# A nanobody against a DUF6894 protein

The target is a DUF6894 domain-containing protein from Alphaproteobacteria: MGRFYFHVRAGDEITLDEEGTELPDLSAAEDEAVLAARELLAEAIKSGTPEVSEVLVIADEVGRPLSTVPLETVLPRFLKK

The starting binder is a nanobody (VHH): QVQLVESGGGLVQPGGSLRLSCVASGFSSSGISILGMGWFRQAPGKEREGLSLINTGPRPGTSYSDSVKGRFTISRDNAKNTVYLQMNSLKPEDTAVYYCVAYAVGGDDPEEYWGQGTQVTVSS

The two are predicted to dock like this:
Amino acid sequence: MGRFYFHVRAGDEITLDEEGTELPDLSAAEDEAVLAARELLAEAIKSGTPEVSEVLVIADEVGRPLSTVPLETVLPRFLKK
Amino acid sequence: QVQLVESGGGLVQPGGSLRLSCVASGFSSSGISILGMGWFRQAPGKEREGLSLINTGPRPGTSYSDSVKGRFTISRDNAKNTVYLQMNSLKPEDTAVYYCVAYAVGGDDPEEYWGQGTQVTVSS
């Protein structure tokens, strides 16, 4: 079990997850990040956003980045230009 | 240009204290987000050892290795982009080069940045 933080990086800016989530391991955190990325992508589609460049950053309690999930990597291929 | 600069090393007697500083510069202007900072050390003939890390967010989490817990304290001054390591009750075994590290994200990837190191020598 560990507490994982899911930050959102957009361009040069980052929005910090201040609460974190208790999960069994990094693999579980990566699964949660993919789900979160899909939700963010769905909201971008609904709002008419022309580009998807955000990156989810999974970090631990001391700020070490453990993994990243760029939102574009969870796009179905038929939606890419 | 991103840079980590350590200071505060030197020669100290056993039982003494030192305070190390690490100043981070150039990260935000280079589009690099620091998420955590901390300290490692390397003694002659030994592997590099992690000592302490601190989260840079509003609720900073900290960690310490068992070898320094209770004797060393990490802290951060966000206004100065500076991280400190207060080292008390120093022992000859603490003799090493002390390195500042920054854990960051630039673009899509996690990145590590390291300072040049500062020598700490504990000897009578």

The site combines several target strands, carrying H7, R9, I14, V57 and L66 to P70, with loops at E18 and from E61 to P65. The binder's CDR1 lies against R9 and I14, its CDR2 against E18 and V62, and its CDR3 mainly against R9 and the stretch from R64 to P70. Numbering is sequential along each chain and follows no antibody scheme. Structures and outcomes alike come from computation, with nothing measured by experiment. Each variant is built from, and compared with, the best design so far, called the working design.

## CDR3 around target P65

P110S replaces a binder proline that rests on target P65 and T68. The mutation is predicted to impair binding and is dropped. Serine finds no lasting contact, and binder G31, S33 and V105 lose their hydrogen bonds to target R9. A small polar side chain probably cannot supply the packing that seats this loop.

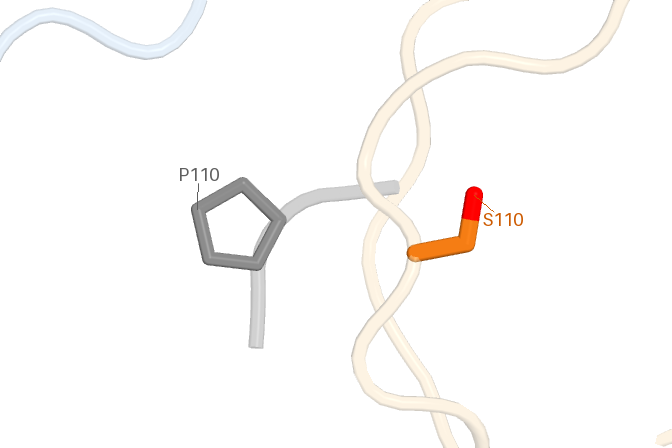
P110S, with the old binder laid onto the new pose, the old side chain gray and the new one orange; target residues, blue in close-ups, are too distant to be drawn here. These views use one predicted model apiece and draw its polar contacts as dashes; the text follows the consensus of the predictions, so the two can differ.

A104F enlarges a binder alanine that only grazes target P65. By the model, the variant is far less likely to bind, and alanine stays. No reliable pose emerges, so a lack of room for the ring is only a plausible explanation.

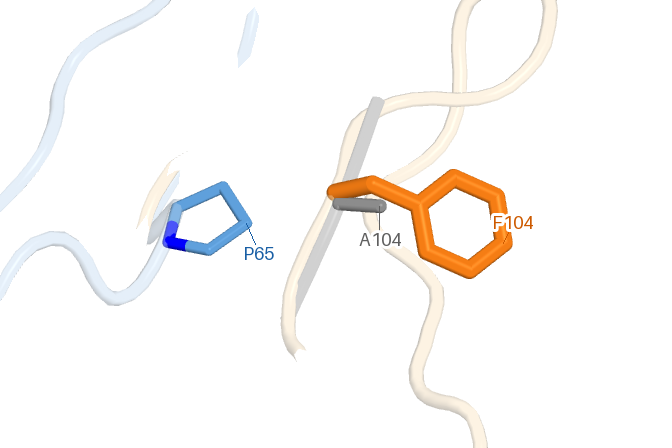
A104F beside target P65.

## CDR2 and CDR3 across the site

P58R changes a CDR2 proline that lies against target E18. It is expected to enhance affinity and joins the working design. Binder R58 keeps that packing and adds a hydrogen bond from its backbone to E18, while binder L53 gains contact with target R64. Proline has no amide hydrogen to donate, so the benefit may owe more to the backbone than to the new charge.

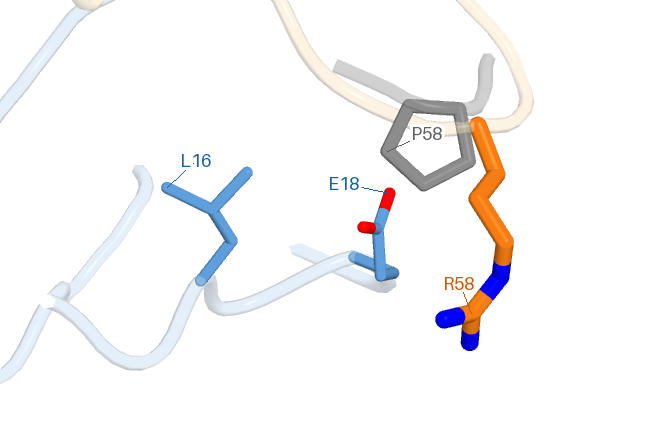
P58R with target L16 and E18.

In G36S/L53D/G106Y/D108E, binder G36 starts out brushing target V62 and G63, and G106 brushing R9. Binder L53 packs against target V62 and R64, while D108 rests on P70, near E72, and bonds to T68 through its backbone. The combination is predicted to diminish binding sharply and is discarded. It yields no dependable pose. Placing aspartate against nonpolar V62 is a suspect, but no mutation is isolated.

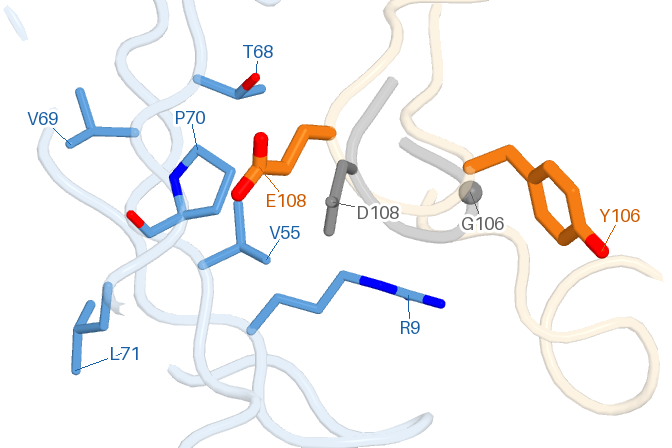
D108E and G106Y laid onto the earlier pose, near target R9, V55, T68 and P70.

S33N/A104G/G106Y/D108T alters binder S33, which hydrogen-bonds to target R9 and touches I14, along with the lightly engaged A104 and G106, and D108 at target T68 and P70. The set is predicted to be harmless but no help, and is not kept. Binder N33 retains serine's contacts and adds a bond to the backbone of target D12, T108 still holds T68 and P70, and the other two remain marginal. G106Y alone is therefore unlikely to explain the preceding loss.

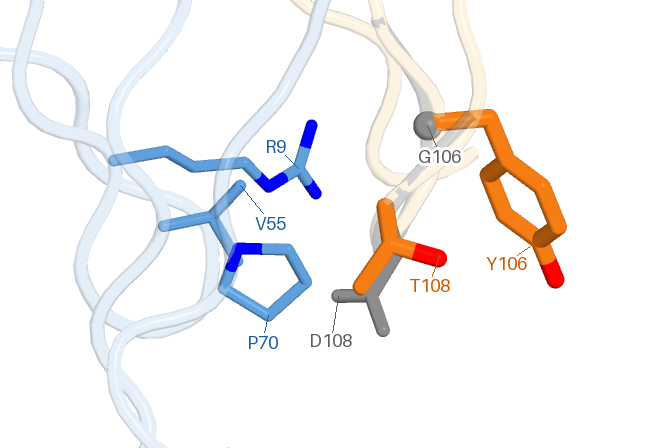
D108T and G106Y with target R9, V55 and P70.

L53V/R59F/Y103L/G106Y shrinks two binder residues, L53 on target V62 and R64, and Y103 on R64 and P65. Binder R59 and G106 merely skim target E18 and R9, respectively. A large reduction in affinity is expected, and the working design stands. The model cannot place this variant with confidence. Thinner packing around the target loop may be responsible, though R59F could contribute.

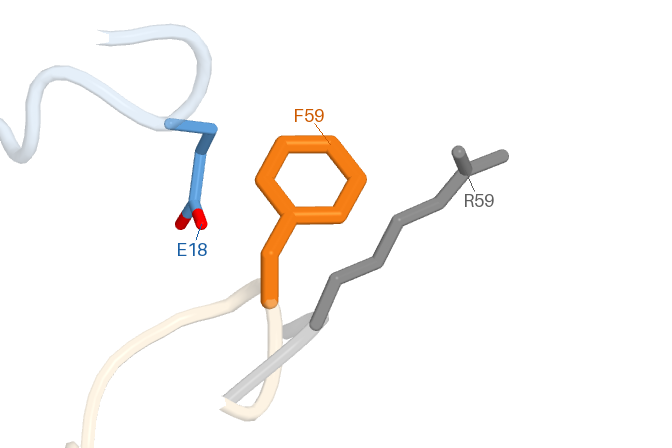
R59F laid onto the earlier pose, beside target E18.

## CDR1 at target R9 and I14

S33N now appears alone, replacing the binder serine that bonds to target R9 and touches I14. Predicted binding is essentially unchanged, so serine remains. Asparagine preserves both contacts and reaches the backbone of target D12, a bond that perhaps only repays the cost of displacing water.

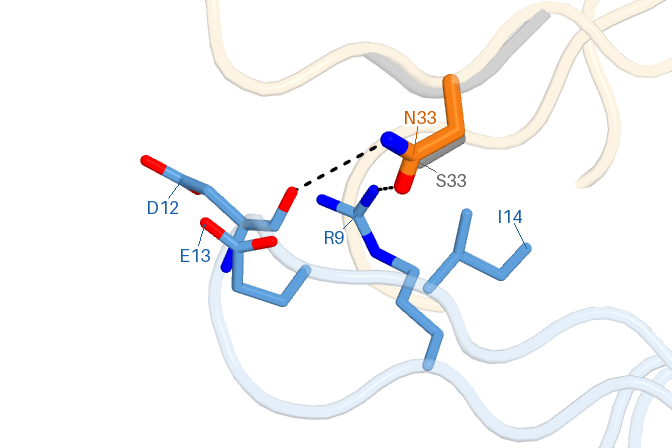
S33N among target R9, D12, E13 and I14.

S33T adds a methyl group to the same binder serine between target R9 and I14. This is predicted to be very harmful and is rejected. Threonine still touches I14 but loses the bond to R9. In CDR3, V105 lets go of target P65, and D108 of T68 and P70. Since the larger asparagine fits, branching next to the backbone is a likelier problem than size.

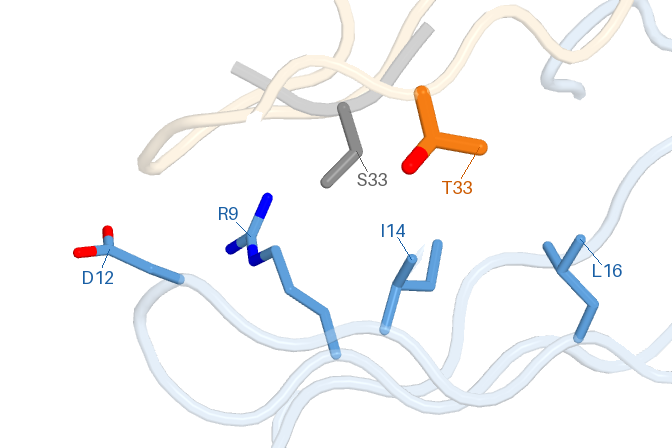
S33T with target R9, D12, I14 and L16.

## The flanks at target Y5 and P70

G61R gives a side chain to binder G61, which scarcely meets target E61 and V62. The mutation is predicted to boost binding and is carried forward. Binder R61 packs against target Y5 and E61 and hydrogen-bonds to the backbones of E18 and E61. Its reach apparently outweighs two losses, the bond from binder N55 to the backbone of target E61 and the packing of R58 on target E18.

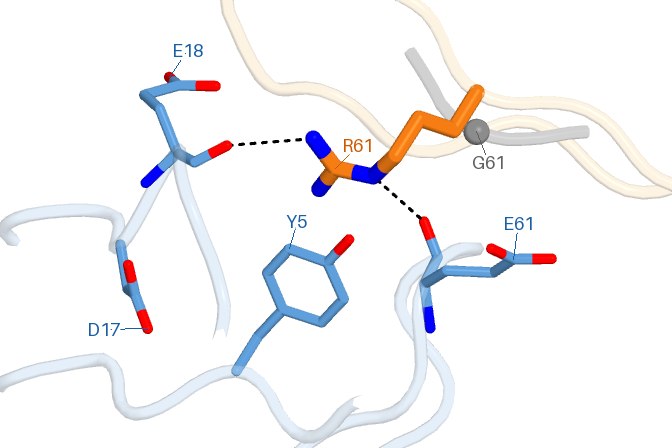
Binder G61R with target Y5, D17, E18 and E61.

D108Y replaces the binder aspartate that contacts target T68 and P70 and sits near the like charge of E72. Expected affinity hardly moves, and aspartate is retained. Tyrosine keeps the T68 and P70 contacts, packs against target V55 and E72, and hydrogen-bonds to E72. These contacts do not explain the absence of a gain.

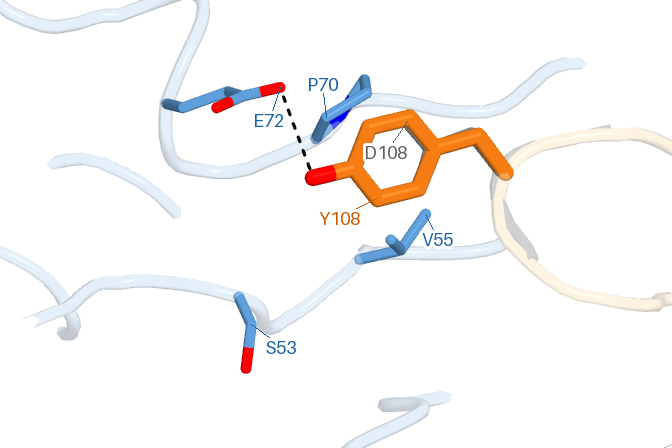
D108Y with target S53, V55, P70 and E72.

## The target's V62 to S67 segment and its surroundings

G36S/R59K/G106R/P110M involves all three CDRs. Binder G36 lightly touches target V62 and G63, R59 by now bonds to the backbone of E18, G106 grazes R9, and P110 rests on P65 and T68. Together the mutations are predicted to improve binding, and all four enter the working design.

Binder S36 bonds to the backbone of target V62 and packs against G63 and R64, while M110 lies along P65, L66 and S67. Binder K59 and R106 make little contact. Elsewhere, binder N55 gains a backbone bond to target V62, R58 packs on E18 again and D108 reaches V55, although L35 leaves G63 and R61 loses its bond to E18. S36 and M110 look the likeliest contributors, but neither is tested alone.

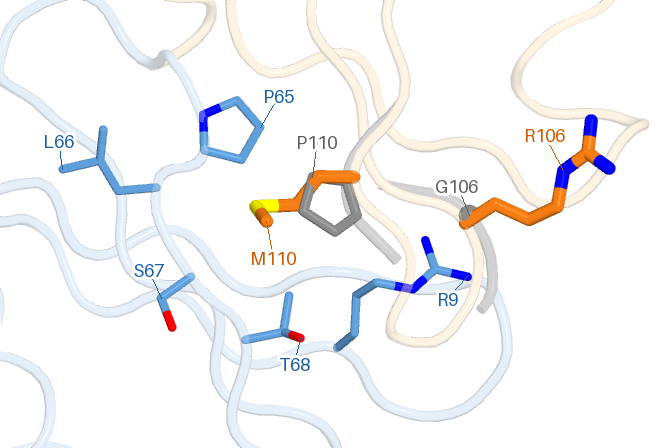
P110M and G106R with target R9 and P65 to T68.

S33N returns in this new setting, where binder S33 still engages target R9 and I14. By the model, the variant is about as likely to bind, and it is set aside. The extra bond to the backbone of target D12 forms again, with no evident benefit.

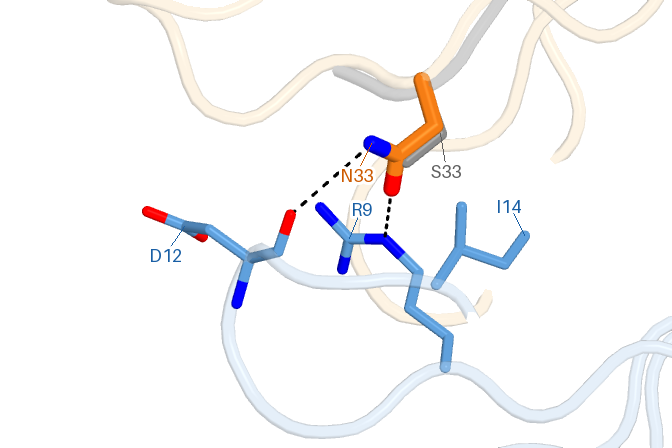
S33N beside target R9, D12 and I14.

R106H exchanges a binder arginine that hardly reaches target R9. The predicted effect is neutral, and arginine stays. Histidine is equally detached, which suggests that this side chain matters little to recognition.

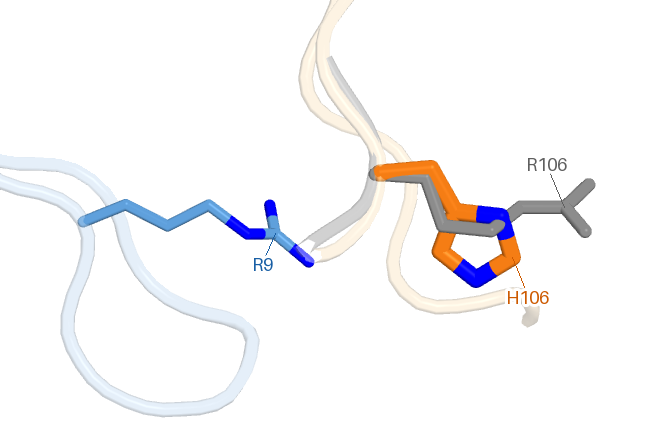
R106H near target R9.

R58V removes the binder arginine that packs against target E18 and bonds to it through the backbone. No real change in affinity is expected, and R58 is kept. Valine loses the packing but preserves the hydrogen bond, supporting the idea that the earlier gain comes from a backbone donor and needs no positive charge.

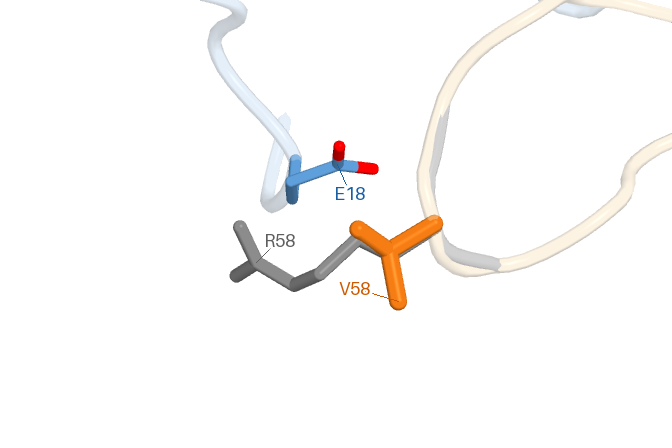
R58V beside target E18.

N55V changes a binder asparagine that leans on target V62 and pairs with it backbone to backbone. The mutation is predicted to diminish binding and is not adopted. Valine keeps the packing but loses the bond, and binder Y103 slips off target P65, although S36 gains a bond to the backbone of G63. The branched side chain may shift the CDR2 backbone out of alignment.

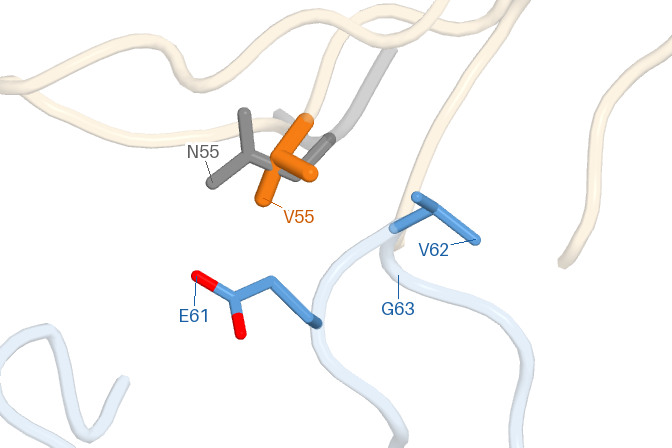
Binder N55V with target E61, V62 and G63.

## Contacts across the strands and loops

S33R/L35S/V105I/R106S affects binder S33 at target R9 and I14, L35 on H7, V105 on V57 and P65, and the peripheral R106. The variant is much less likely to bind, by the model, and is discarded. Binder R33 trades the R9 bond for one to the backbone of target D12, and S35 gives up H7 for a bond to the backbone of G63. Binder I105 keeps its packing and adds a backbone bond to R9, while S106 stays marginal. Binder R61 gains a salt bridge to target E18, but D108 leaves V55 and nears E72. The CDR1 losses plausibly dominate, though their share cannot be separated.

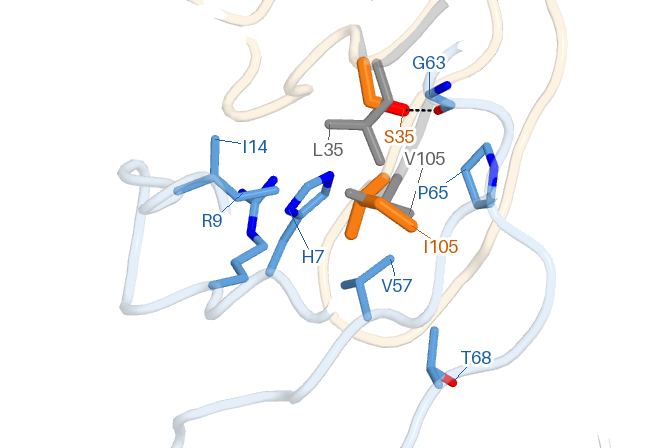
V105I and L35S with target H7, R9, V57, G63 and P65.

L53D/I54D/R58Y/G107Y replaces binder L53 on target V62 and R64, R58 on E18, and two slight contacts, I54 by V62 and G107 by R9 and V55. It is predicted to impair binding severely, and none of it is kept. Binder D53 touches V62 but loses R64, D54 remains marginal, and Y58 packs on E18 without the backbone bond. Binder Y107 gains target V55 and a bond to E72, and R61 bonds to the backbone of E18. The cost of stripping water from two carboxylates near V62 may outweigh those additions.

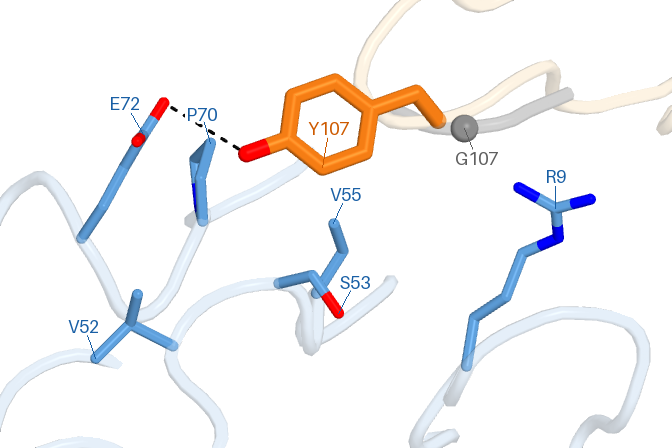
G107Y with target R9, V55, P70 and E72.

S33N/S36G/K59R/M110P combines asparagine at the R9 and I14 contact with three returns to starting residues. Beforehand, binder S36 holds target V62 to R64, K59 skims E18, and M110 covers P65 to S67. The set is expected to reduce affinity, so the working design is unchanged. Binder N33 again adds its D12 bond, but G36 and R59 make little contact and P110 reaches only P65. Binder N55 loses its backbone bond to target V62, and D108 leaves V55 and nears E72. New contacts of binder L35 with G63 and R61 with E18 do not compensate. As S33N alone is neutral, the reversions probably account for the loss.

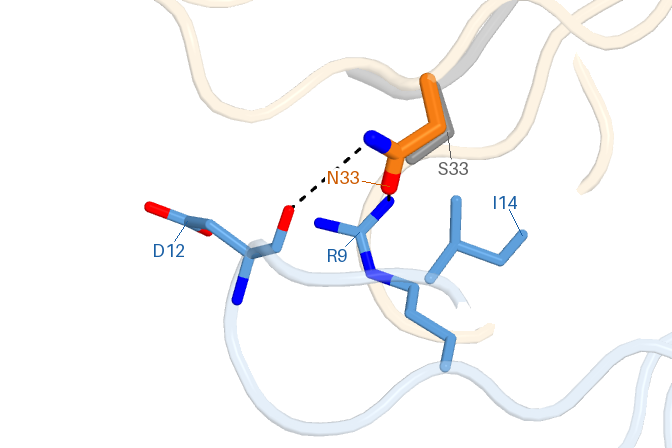
S33N with target R9, D12 and I14.

## The whole interface

The best design carries G36S/P58R/R59K/G61R/G106R/P110M. By the model, it is far more likely to bind than the starting nanobody, and its interface is predicted with confidence.

Its sequence is: QVQLVESGGGLVQPGGSLRLSCVASGFSSSGISILSMGWFRQAPGKEREGLSLINTGRKPRTSYSDSVKGRFTISRDNAKNTVYLQMNSLKPEDTAVYYCVAYAVRGDDMEEYWGQGTQVTVSS

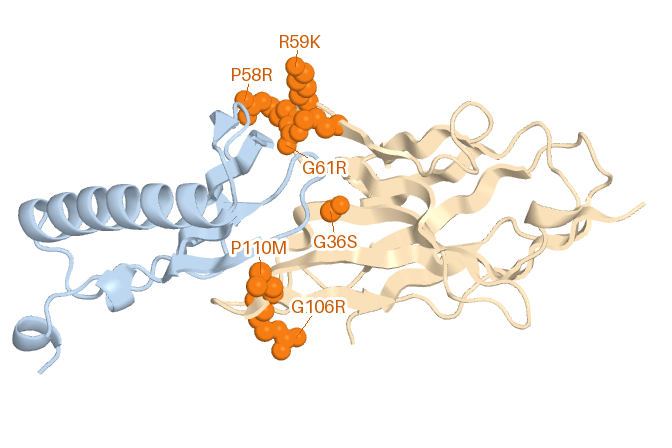
The final complex, with the target pale blue, the binder pale orange and the side chains that differ from the start as orange spheres.

The predictions favor a binder that covers the target's V62 to S67 segment with nonpolar packing and hydrogen bonds to its backbone. Binder L53, Y103, V105 and M110 supply the packing, and S36 and N55 the bonds, although most of these are tested only in groups. On the CDR2 flank, the model prefers a backbone donor at binder position 58 for target E18, and a long arginine at 61 to reach target Y5 and E61. In CDR1, it favors serine or asparagine at 33 for target R9, with L35 resting on H7.

Binder positions 106 and 108 tolerate varied side chains, and extra contacts at 108 bring no predicted gain. The changes to avoid are threonine at 33, valine at 55, a bulky ring at 104 and serine at 110, and, less certainly, acidic residues at 53 and 54 beside target V62.